How do you grip a surface where acidic side chains sit right beside exposed hydrophobic ones? Carboxylates are costly to pull away from water unless they get polar partners, while the greasy patches next door favor nonpolar company. That is the problem posed by this site on thioredoxin TrxA from Jimgerdemannia flammicorona.

Target sequence: MASLATARAGWLAARSNAVIGYDKSFTFPKPTTKQLNMPLQRPVNLDEFNELINGDKLVVVDFFATWCGPCQVISPKFEGFSNEEDYSNVIFVKIDVDEVQDVSEAMNIRAMPTFLAFRNGQRLGEVVGANVAKLQDLIKSNL

Starting binder, a 113-residue nanobody: EVQLVESGGGVVQPGGSLRLSCVASRIPLSKGSNAWYRQTPGNQRDWLATIFRYGFQRYADSVKGRFTVSRDNAKNTVYLQMNSLRPEDTALYYCRDSRNGYWGQGTLVTVSS

Here is the predicted structure of the unmutated complex.
Amino acid sequence: MASLATARAGWLAARSNAVIGYDKSFTFPKPTTKQLNMPLQRPVNLDEFNELINGDKLVVVDFFATWCGPCQVISPKFEGFSNEEDYSNVIFVKIDVDEVQDVSEAMNIRAMPTFLAFRNGQRLGEVVGANVAKLQDLIKSNL
Amino acid sequence: EVQLVESGGGVVQPGGSLRLSCVASRIPLSKGSNAWYRQTPGNQRDWLATIFRYGFQRYADSVKGRFTVSRDNAKNTVYLQMNSLRPEDTALYYCRDSRNGYWGQGTLVTVSS
């Protein structure tokens, strides 16, 4: 499946002895060019999840299952929000509850879809069910 | 077997800079997520920064704008560039492979005077 391939040539400044014909960066610096929106994130365990939610940006999480019909219906809308310019500073995360069980258990997920919002590790709100209007309100009210 | 080895710690004055390195053996850092944590005596380890396997980076508020995480896949090394250091940054600094759960041994950073 298409991966989130963000491993681009790194960046520059301090090393001697230019490697001619390449980007002058000799490490993988964070991108300095402001991207329109951040890629959708798919952490694989609780540690990566916690590292995503513990920063200063709003994080919105879609807990879903592949067998969940309502999840499949709302998923394109969730993904659409992740590409909206107004949400360019929001981190959108998807968690398959069957594949990433340590996260779904730690977050006490009991119905799908469930959407959670976080900032600085703090749970800001929840939407249970495939309700686009409530999901949009969850995002907007916590910007 | 699998090892993460931090280096670059030391004593520095307030306002100074240090660059920490974490070299991995027997595990490719490019396929995981690599984090820095720090710990003061009597406290839990505090998350500082993570570089995820596709280059996406996250920072704790306490270090945002002062610390930069980076990775050199050819050297299997992750770095933490620490600028504008303060006395409260004094701690043991740990490298972590967050995907697979490995920790380094820690390197001491002391910001004093």

Numbering is sequential along each chain, with no antibody scheme. All structures and binding effects here are computed, and none is measured.

The site centers on a target helix carrying D47, E48, E51 and L52, with loops and a strand alongside. Each trial makes one replacement in the parent, meaning the best binder so far.

## Trial 1: Y59F

The binder's Y59, in CDR2, only grazes target G55 and D56. Here's what Y59F is predicted to do: it raises affinity, so this becomes the parent. F59 still brushes G55 but no longer D56. Dropping the hydroxyl may spare a poorly satisfied polar group, though contacts this faint explain little.

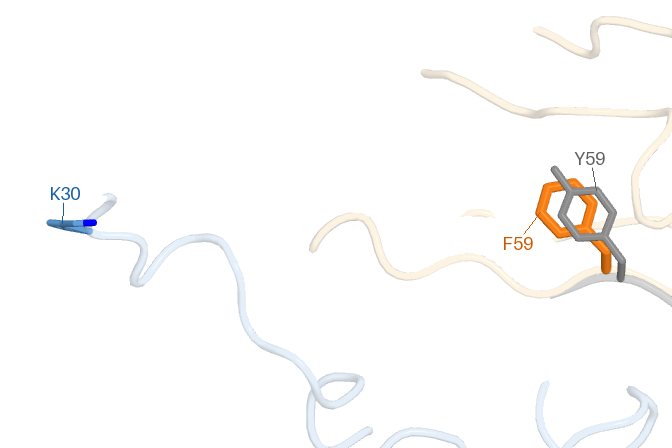
Y59F with target K30, showing the old side chain in gray, the new one in orange and target residues in blue. Here and below, any dashes link polar atoms that lie close in one sampled model; the description keeps to bonds found in a majority of the models.

## Trial 2: S98N

In CDR3, S98 hydrogen-bonds to target E51 and, through its backbone, to target N45. The S98N change badly hurts predicted binding, and the parent stays. The variant has no reliable pose to inspect. Asparagine can also donate hydrogen bonds, so I suspect its amide is too large or wrongly placed to stand in for the hydroxyl.

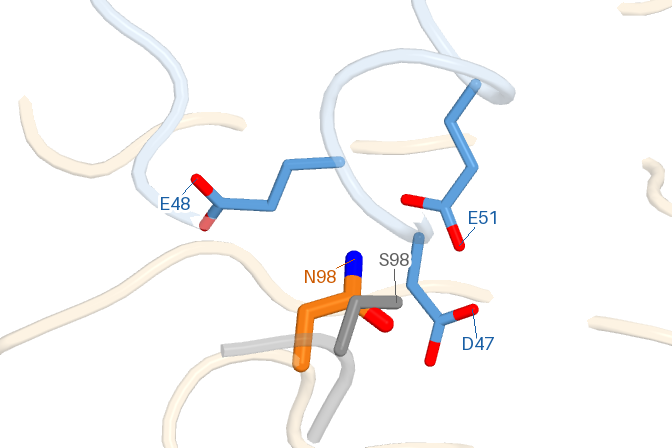
S98N laid onto the parent's pose, with target D47, E48 and E51.

## Trial 3: F52N

The CDR2 residue F52 rests against target E48 and L52. Relative to the parent, F52N probably binds far worse in the model, and it is dropped. No dependable complex emerges. A small polar amide presumably cannot replace the ring's cover over the target's leucine and the aliphatic part of its glutamate.

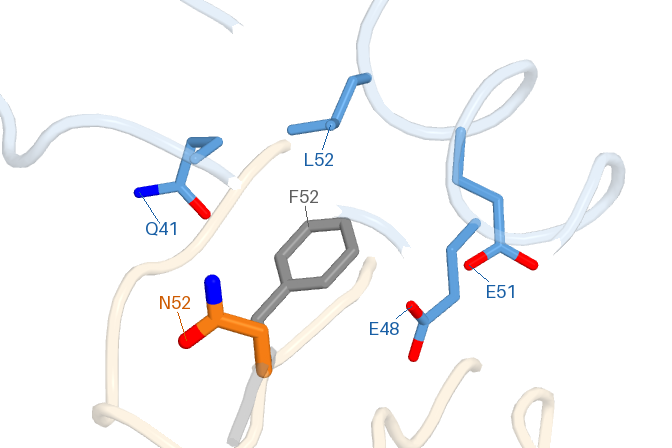
F52N laid onto the parent's pose, with target Q41, E48, E51 and L52.

## Trial 4: F56S

Also in CDR2, F56 nestles among target M38, P39, Q41, L52 and I91. By prediction, F56S may render the binder far less potent than the parent, which is kept. The binding mode becomes uncertain. Serine likely leaves this mostly hydrophobic patch unfilled.

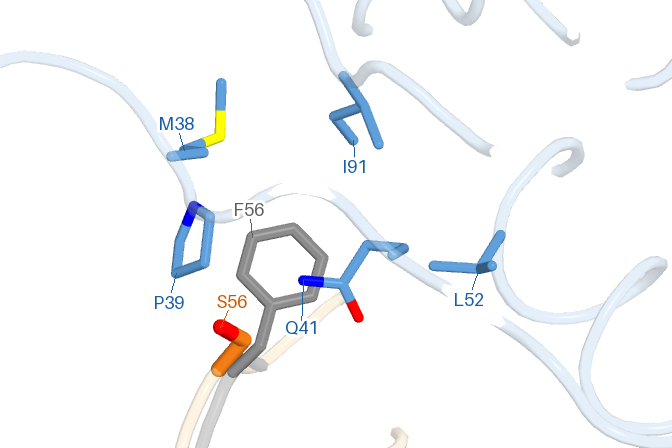
F56S laid onto the parent's pose, with target M38, P39, Q41, L52 and I91.

## Trial 5: S33G

S33, in CDR1, sits against target E48 and hydrogen-bonds to it. Computed affinity after S33G stands far below that of the parent, so serine stays. The model cannot place this variant with confidence. Glycine removes the hydroxyl and loosens the backbone, and either could contribute.

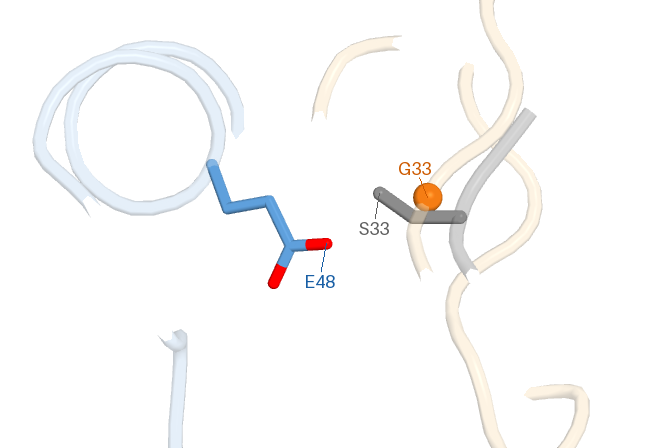
S33G with target E48.

## Trial 6: S98L

Back to the binder's S98, which bonds to target E51 and uses its backbone to hold N45. Here's what S98L does in the model: it lowers affinity sharply, and the parent is unchanged. Again there is no trustworthy pose. With both a polar and a nonpolar larger residue faring badly, this spot seems to need serine's small size, probably along with its hydroxyl.

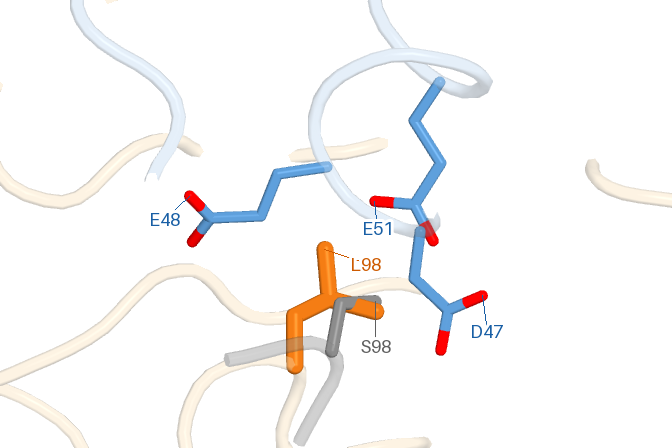
S98L laid onto the parent's pose, with target D47, E48 and E51.

## Trial 7: S33T

This replacement adds a methyl group to S33, the hydrogen-bond partner of target E48. The S33T change hurts predicted binding and is not kept. T33 still touches and bonds to E48, so the contacts don't explain the loss. The retained hydroxyl may be why it suffers less than glycine, while the branch may fit awkwardly.

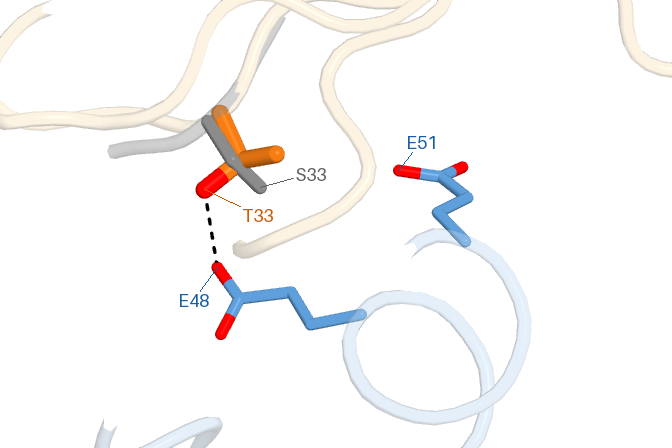
S33T with target E48 and E51.

## Trial 8: R58N

R58, in CDR2, lies across target L52, G55 and I91 and hydrogen-bonds to the L52 backbone. Relative to the parent, R58N is predicted to bind far better, and it is carried forward with Y59F.

N58 bonds to the backbone of both target E51 and L52, and the binder's framework W47 gains contact with target G55. A short amide plausibly suits the carbonyls exposed near the helix end, with less flexibility to give up than arginine. Notice that an acidic site need not favor a positive charge at every position.

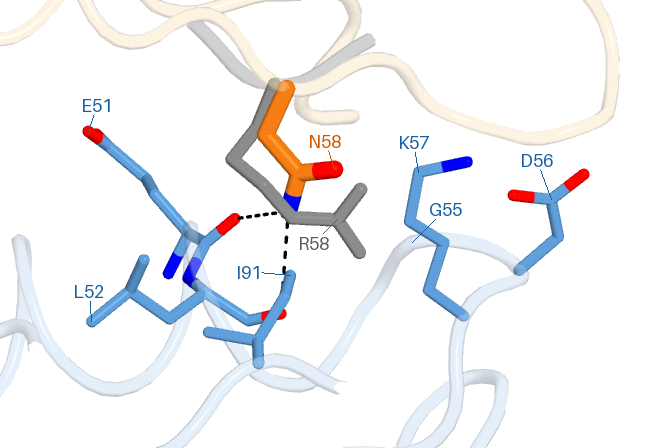
R58N with target E51, L52, G55, D56, K57 and I91.

## Trial 9: N58D

The parent's N58 now engages the backbone of target E51 and L52. N58D may render the binder far less potent, going by the prediction, so asparagine stays. D58 loses those bonds and sits near the like-charged target D56. Aspartate has nearly the same shape, which points to the missing donor and added repulsion as the causes.

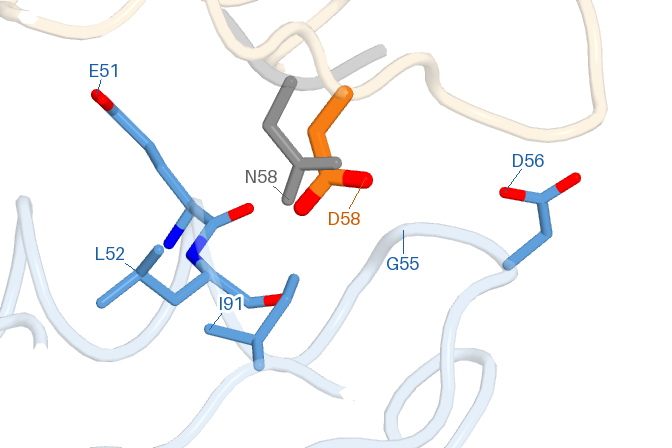
N58D with target E51, L52, G55, D56 and I91.

## Trial 10: S33D

Here aspartate replaces S33, whose hydroxyl meets target E48. Modelled affinity after S33D stands far below that of the parent, and the variant is set aside. It yields no convincing pose, but a carboxylate facing another would be expected to repel. Together with glycine and threonine, this suggests a need for a small, unbranched donor.

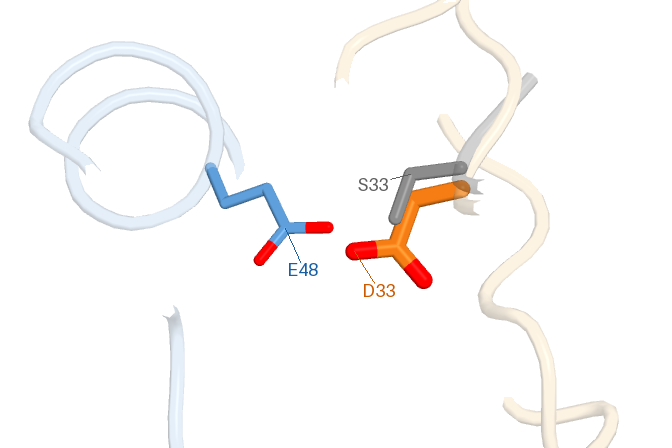
S33D laid onto the parent's pose, with target E48.

## Trial 11: N58M

Methionine takes the place of N58, the partner of the target's E51 and L52 backbone. Here's what N58M is computed to do: it lowers affinity greatly, so the parent stands. The pose shifts, and M58 lies against target L52, G55 and I91, as arginine did, but without a hydrogen bond. Packing there apparently cannot make up for well-placed backbone bonds.

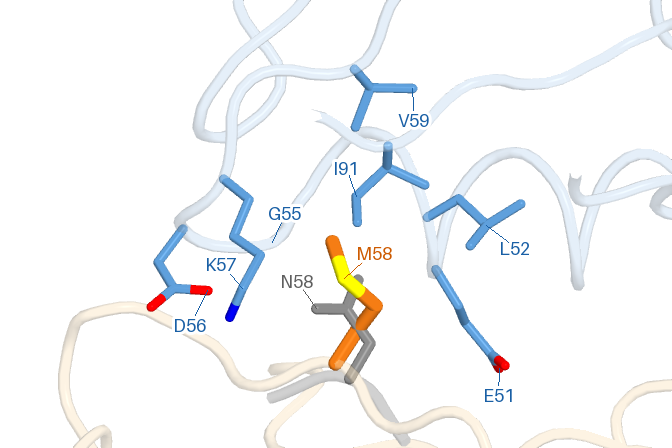
N58M with target E51, L52, G55, D56, K57, V59 and I91.

## Trial 12: Y54G

The binder's Y54, in CDR2, makes no lasting contact with the target. The Y54G change helps predicted binding and joins R58N and Y59F in the parent. The pose shifts, yet G54 has no stable contact either, so direct interactions don't explain the gain. Glycine might ease the turn between the binder's F52 and F56, but that is a guess.

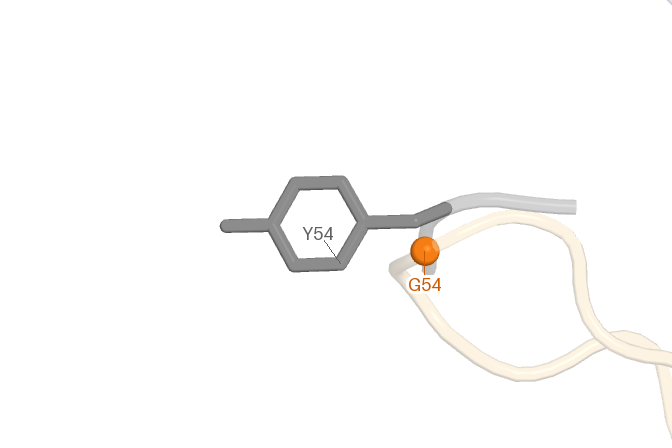
Y54G with the old binder laid onto the new pose, and no target residue close enough to draw.

## Trial 13: Y102H

Y102, in CDR3, has no persistent partner on the target. Relative to the parent, Y102H probably binds about the same in the model, and it is not adopted. Although the pose moves, H102 also finds no regular partner, which fits a position outside the working interface.

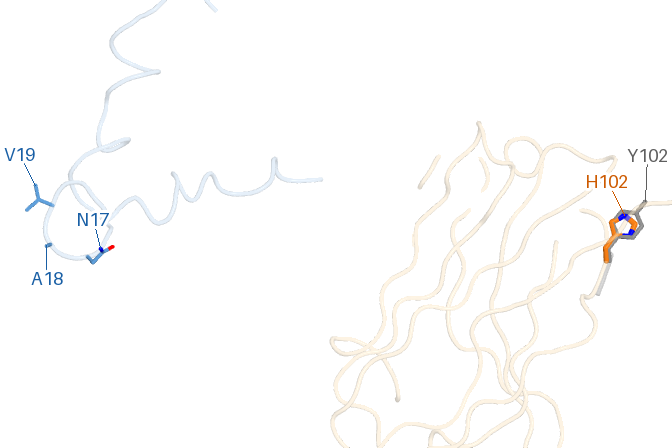
Y102H with target N17, A18 and V19.

## Trial 14: A35N

A35, in CDR1, makes only glancing contact with target E51. A35N may render the binder far less potent than the parent, as modelled, so alanine stays. N35 does touch and hydrogen-bond to E51, but in a different pose. The binder's Y37, T50 and S98 already serve that glutamate, so a larger residue may crowd the arrangement. An added hydrogen bond is no guarantee of a gain.

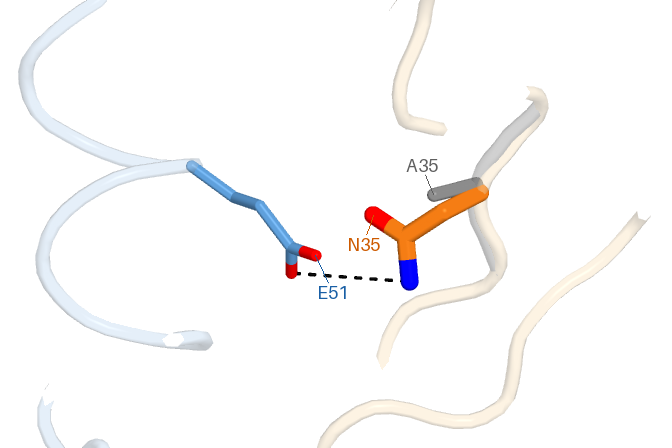
A35N with target E51, the old binder laid onto the new pose.

## Trial 15: S30D

S30, in CDR1, does not consistently reach the target. Predicted affinity after S30D stands roughly level with that of the parent, which is retained. The pose shifts, and D30 stays without a steady partner. The negative charge is probably tolerated because it lies away from the target's acidic cluster.

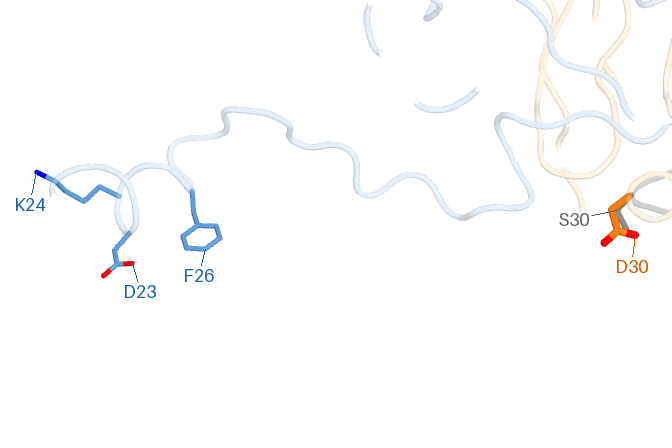
S30D with target D23, K24 and F26.

## What this target wants

The best design is Y54G/R58N/Y59F. It has a confidently modelled interface and is predicted to bind far better than the start, with R58N the largest step.

Final sequence: EVQLVESGGGVVQPGGSLRLSCVASRIPLSKGSNAWYRQTPGNQRDWLATIFRGGFQNFADSVKGRFTVSRDNAKNTVYLQMNSLRPEDTALYYCRDSRNGYWGQGTLVTVSS

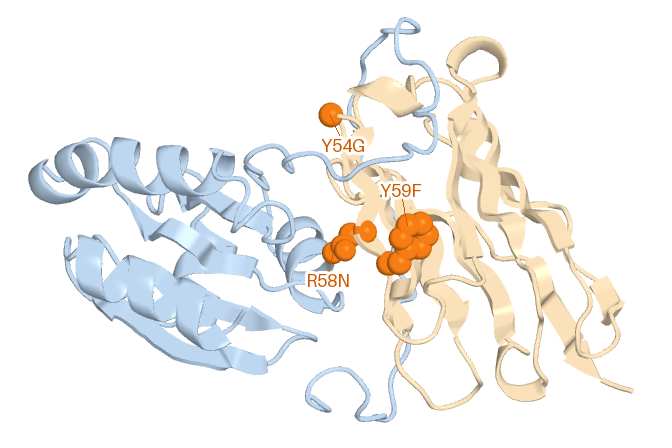
The final complex, with the target in pale blue, the binder in pale orange and side chains that differ from the start as orange spheres.

The predictions favor small hydroxyl donors facing the target's glutamates: binder S33 for E48 and S98 for E51, with room left at A35. They favor keeping the phenylalanines at binder positions 52 and 56, covering target L52 and the patch around M38, P39 and I91. At position 58 they favor a short, neutral amide that bonds to the helix backbone. Glycine at 54 and phenylalanine at 59 are also preferred, for less clear reasons, while positions 30 and 102 tolerate the replacements tried.

Other binder residues contribute contacts but were never varied. Y37 and T50 hydrogen-bond to target E51, and W47 lies against E51, N54 and G55. K64, R96 and R99 form salt bridges with target D56, D47 and E48, respectively.

The predictions argue against acids at binder positions 33 and 58, extra bulk at 33, 35 or 98, stripping the side chain from 33, small polar substitutes for F52 and F56, and trading the backbone bonds of N58 for hydrophobic contact.